# Shaping an antibody against 5-hydroxyisourate hydrolase

The target is bacterial 5-hydroxyisourate hydrolase, an enzyme of uric acid breakdown. The site combines threonine-rich strands, the loop connecting them and a second loop rich in aspartate.

Target sequence: MATLTSHTLNGTDGTHAGEIPVTLTNLTTSTVTFTAQMDEGGRLSENIDAKDIDPDAMYELVFDTAGYWAARNMPAAVTQIALRFAMTDPEGAYHMPVILNPNSYSMWTSR

Starting antibody Fv: VH: QVQLQQSGGGLVQPGGSMKIFCAASGFDFKIKKFDWVRQSPEKGLEWVAEIWNKYKEYETYYAESVKGRFTITRDDSKSRMSLQMNSLRAEDTGIYYCSGVDEFIYYWGQGTTVTVSS VL: DIQLTQTPLSLPVSLGDQASISCRSSQSFSPLVQDIFGHWYLQKPGQSPKLLIYKLSERFSGVPDRFSGSGSGTDFTLKISSVEAEDLGVYFCSQSYKFLTFGGGTKLEIK

Binder residues carry HC for heavy chain or LC for light chain, and residues without a prefix belong to the target. Numbering runs sequentially along each chain, not by an antibody scheme. Every structure and outcome here is computed, and nothing comes from a binding experiment.

In the starting model, CDR-H1 and CDR-H3 meet the target loop around T28, CDR-H2 reaches the acidic stretch from D52 to D56, and the light chain rests against V32. Each candidate is compared with the working design, the best one so far.

1. What does LC L32V do in CDR-L1? Predicted binding is essentially unchanged. Leucine lies against D64, while the shorter valine touches T35 instead. One contact apparently substitutes for the other, and the working design keeps its leucine.

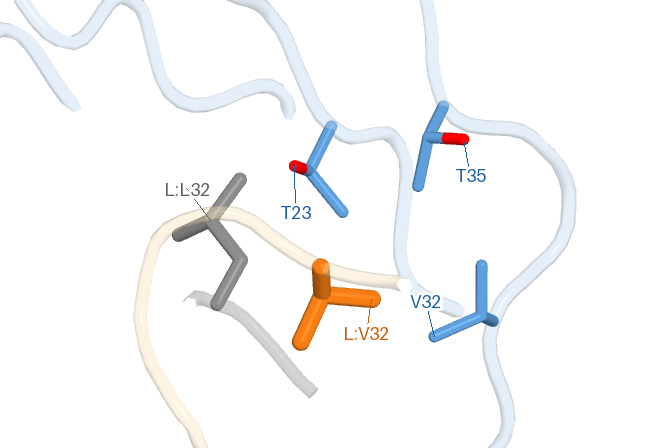
LC L32V near target T23, V32 and T35, with the old binder laid onto the new pose, the old side chain gray, the new one orange and target residues blue. In every panel, a dashed line is a polar contact in that particular model; some don't hold up in repeat predictions, and the text doesn't count them.

2. How does HC K33R fare in CDR-H1? The modelled interface improves. Lysine rests against T29 and T31, whereas arginine stays against T29 and hydrogen-bonds to the backbone of T29 and S30. Both are positive, so the gain probably comes from arginine's broader array of hydrogen-bond donors. The swap joins the working design.

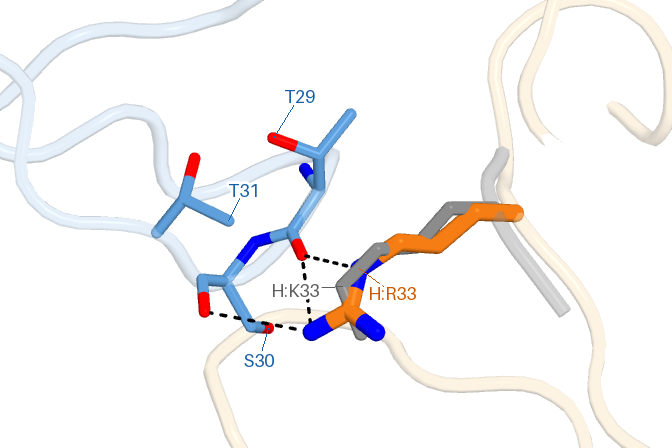
HC K33R beside target T29, S30 and T31.

3. What happens when HC F104Y adds a hydroxyl in CDR-H3? The swap is predicted to be severely damaging. Phenylalanine nestles against T25, L27 and S30, with a backbone hydrogen bond to S30. The tyrosine candidate cannot be placed reliably on the target, so a poorly accommodated hydroxyl is only a guess. Phenylalanine stays.

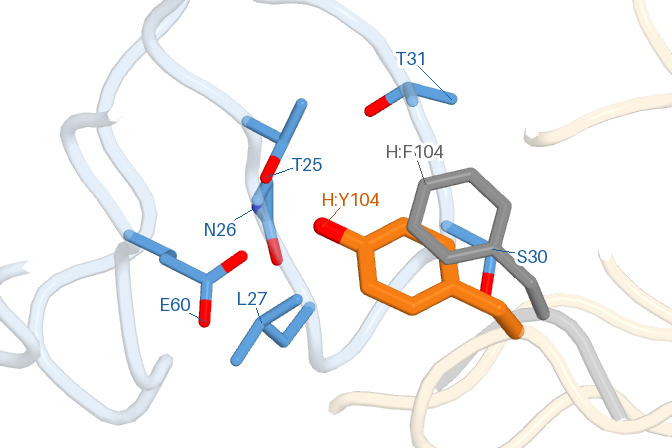
HC F104Y laid onto the earlier design's pose, near target T25, L27 and S30.

4. What comes of HC Y55H in CDR-H2? Predicted binding is stronger. Tyrosine lies along D54, P55 and D56 and hydrogen-bonds to D56. The smaller histidine still touches D54 but bonds to the backbone of I53, which may suit this loop better. The swap is carried forward, even though HC I31 loses contact with D56 and HC K32 with T28.

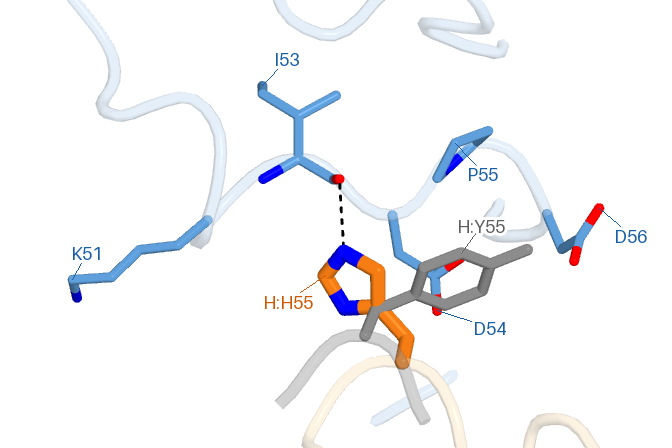
HC Y55H with target I53, D54, P55 and D56.

5. Does removing a CDR-H3 side chain with HC D102G matter? Yes, predicted binding is reduced. Aspartate and glycine both only graze L27, T28 and S30, so the contacts do not explain the loss. Glycine may make the binder loop too flexible, and the aspartate is retained.

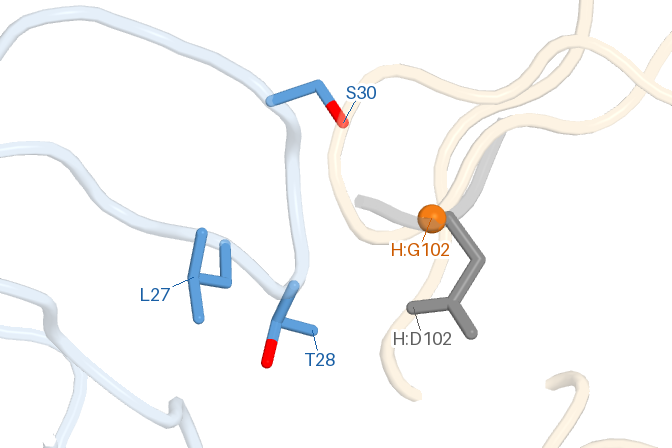
HC D102G near target L27, T28 and S30.

6. How does trading charge for a ring with HC E103F turn out? The modelled interface deteriorates. Phenylalanine preserves the backbone-to-backbone hydrogen bond with L27 and lies against L27, M58 and R84, while LC L32 gains contacts with V22 and T23. However, glutamate's salt bridge to R84 and the backbone hydrogen bond to S30 disappear. Those polar links seem worth more than the added packing, and glutamate stays.

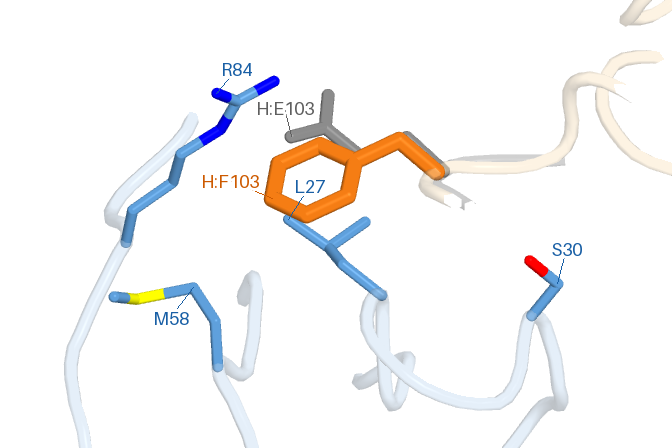
HC E103F among target L27, S30, M58 and R84.

7. What is the effect of HC I31L in CDR-H1? It is predicted to be advantageous. Isoleucine touches only T28 at this point, while leucine, branching farther from the backbone, reaches D56 too. HC K32 also regains T28, although HC R33 stops packing against T29. A better fit across the two target loops is the likely benefit, and the working design takes the swap.

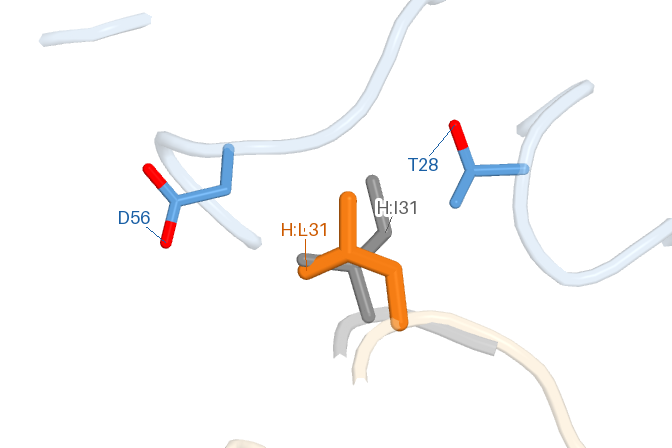
HC I31L with target T28 and D56.

8. How does HC F104Y behave in this updated working design? Predicted binding is weaker. Tyrosine hydrogen-bonds to T25 and keeps the contacts with L27 and S30, but lacks phenylalanine's packing against T25 and T31. The new bond apparently fails to repay the loss of that close fit, so the swap is set aside.

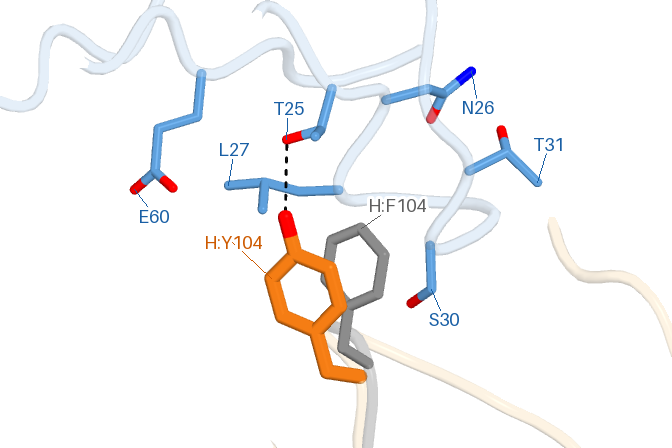
HC F104Y beside target T25, L27, S30 and T31.

9. What if HC R33K restores the original lysine? The modelled interface deteriorates. The hydrogen bonds to the backbone of T29 and S30 vanish, lysine merely brushes T29 and T31, and HC L31 loses T28. This supports the idea that arginine anchors the target loop through its backbone, and arginine remains.

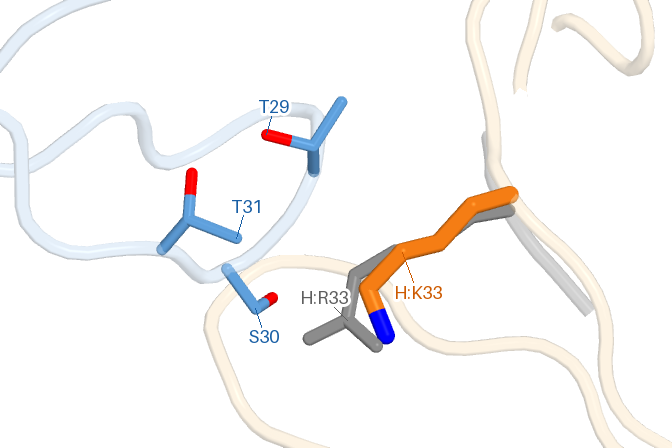
HC R33K near target T29, S30 and T31.

10. What does HC D102G do now that HC L31 is in place? Predicted binding is sharply reduced. Aspartate's faint contact with L27, T28 and S30 gives way to no lasting contact, and the binder shifts on the target. The aspartate, which is kept, may help shape CDR-H3 so that its neighbours can engage.

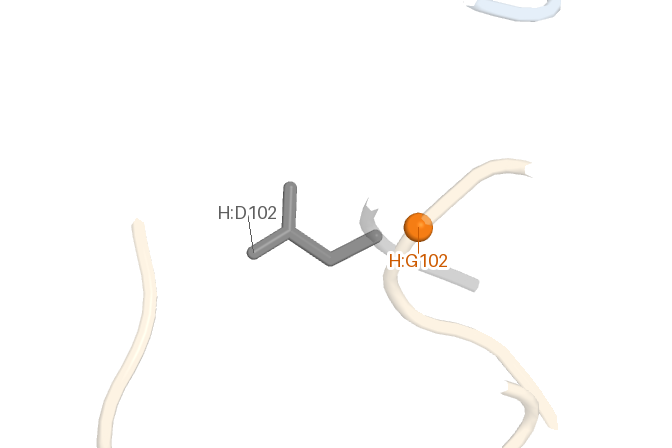
HC D102G, with the old binder laid onto the new pose and no target residue close enough to draw.

11. How does an aromatic ring do in CDR-H1, with HC R33F? The swap is predicted to be damaging. Phenylalanine rests on T29 and T31, but its side chain cannot donate arginine's hydrogen bonds. HC W52 also loses its contacts with those same threonines, perhaps because the two rings compete for one surface. The working design keeps arginine.

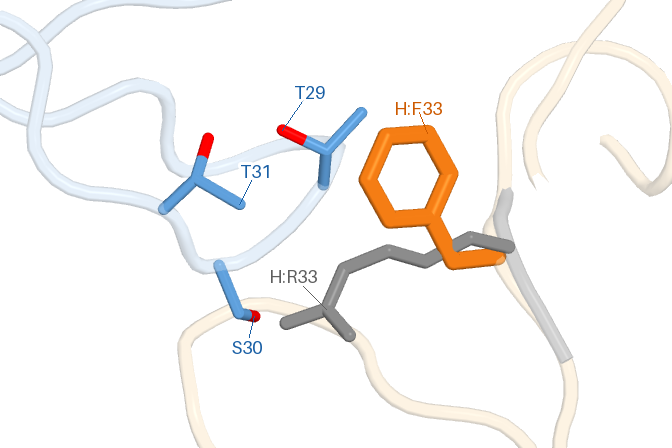
HC R33F with target T29, S30 and T31.

12. Does the polar swap LC L32N make a difference? It is predicted to be tolerated, with no clear gain. Leucine, which now sits against P21, gives way to an asparagine touching T35. The position does not seem to need a hydrophobic side chain, but the working design stays as it is.

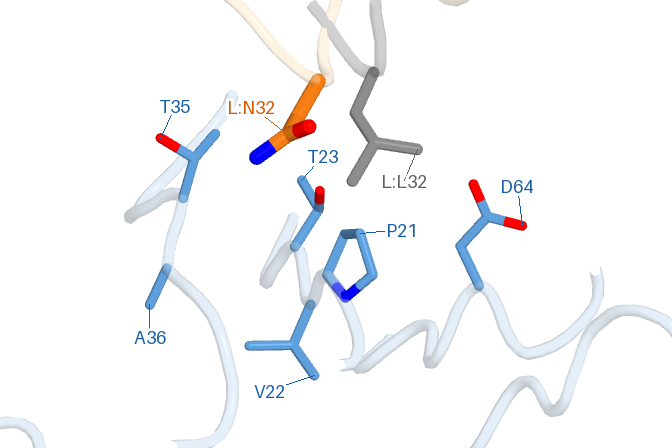
LC L32N near target P21, T23 and T35.

13. What follows from reversing a CDR-H2 charge with HC K56E? Predicted binding is weaker. Lysine forms a salt bridge with D52, whereas glutamate finds no stable partner. A negative side chain is probably repelled by this aspartate-rich stretch, and lysine is retained.

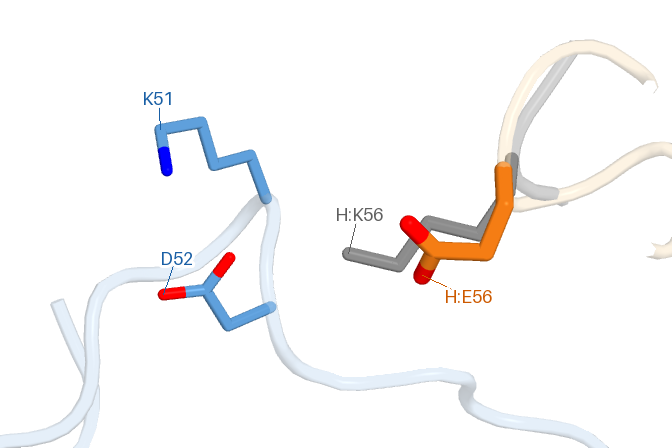
HC K56E beside target K51 and D52.

14. How does proline fare in CDR-H3, with HC F104P? The modelled interface deteriorates greatly. Phenylalanine contacts T25, L27, S30 and T31 and has a backbone hydrogen bond to S30, but the proline candidate yields no trustworthy placement to compare. Proline removes both the aromatic ring and the backbone NH and constrains the loop, any of which could contribute. The swap is dropped.

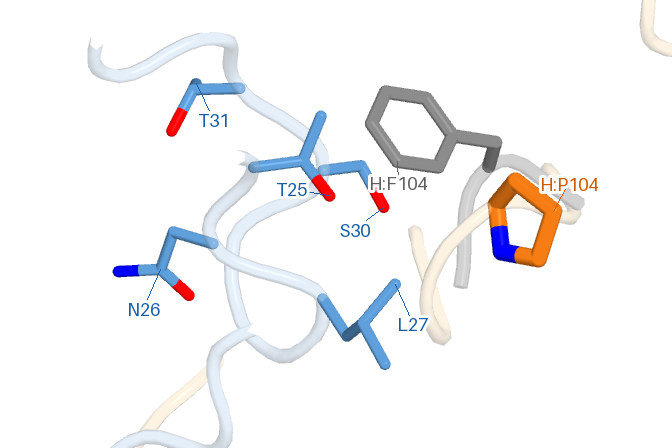
HC F104P laid onto the earlier design's pose, near target T25, L27, S30 and T31.

15. What happens when LC L32A trims the side chain to a methyl group? Predicted binding is about the same. Alanine touches T35 in place of leucine's contact with P21, which suggests that bulk matters little here. Leucine stays in the working design.

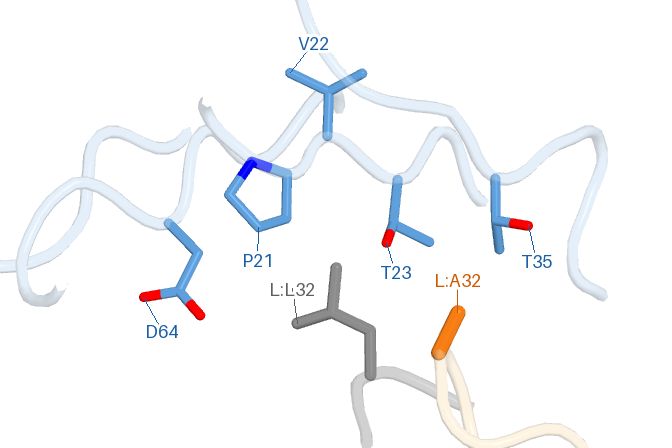
LC L32A with target P21, T23 and T35.

16. What does removing a CDR-H1 charge with HC K32L do? Predicted binding is reduced. Lysine and leucine both lie against T28, so the contacts offer no explanation. Longer-range attraction to the acidic site is one possibility, and lysine is kept.

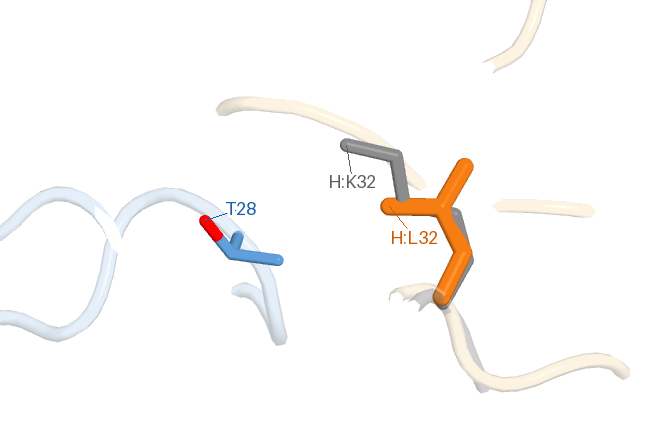
HC K32L beside target T28.

17. What if HC H55Y brings tyrosine back to CDR-H2? The swap is predicted to be damaging. Tyrosine contacts D54 and P55 and hydrogen-bonds to D56, and HC N53 gains a hydrogen bond to D54. These apparently do not make up for histidine's packing against I53 and its bond to that residue's backbone. Histidine stays.

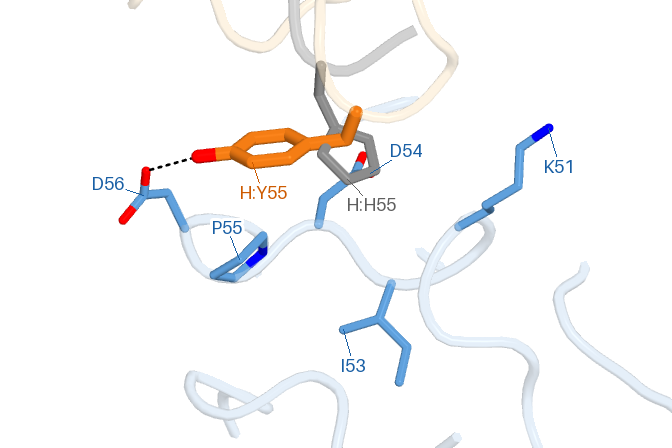
HC H55Y with target I53, D54, P55 and D56.

The best design overall carries HC I31L/K33R/Y55H with the light chain unchanged. Its predicted binding is much stronger than that of the starting design, and its interface is modelled with confidence.

Final sequence: VH: QVQLQQSGGGLVQPGGSMKIFCAASGFDFKLKRFDWVRQSPEKGLEWVAEIWNKHKEYETYYAESVKGRFTITRDDSKSRMSLQMNSLRAEDTGIYYCSGVDEFIYYWGQGTTVTVSS VL: DIQLTQTPLSLPVSLGDQASISCRSSQSFSPLVQDIFGHWYLQKPGQSPKLLIYKLSERFSGVPDRFSGSGSGTDFTLKISSVEAEDLGVYFCSQSYKFLTFGGGTKLEIK

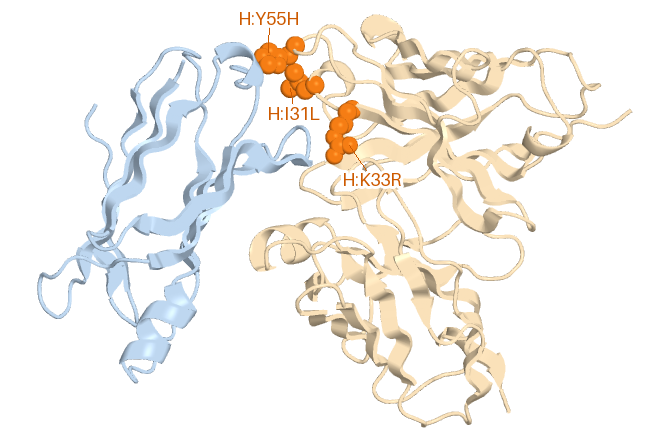
The whole final complex, with the target pale blue, the binder pale orange and the side chains that differ from the start as orange spheres.

The predictions favor a binder that holds both target loops with its heavy chain. Around T28, they favor arginine at HC 33 to bond with the backbone of T29 and S30, phenylalanine at HC 104 to cover the surface from T25 to T31, and leucine at HC 31 to span T28 and D56. Along the acidic stretch, they prefer histidine at HC 55 for the I53 backbone and lysine at HC 56 opposite D52. Glutamate at HC 103 supplies another charge pair, with R84.

The models also favor keeping HC D102 and HC K32, whose value is not evident from their contacts, while LC 32 accepts smaller or polar residues without clear gain. They argue against tyrosine or proline at HC 104, glycine at HC 102, a negative charge facing D52, and trading the polar bonds of HC R33 or HC E103 for aromatic packing.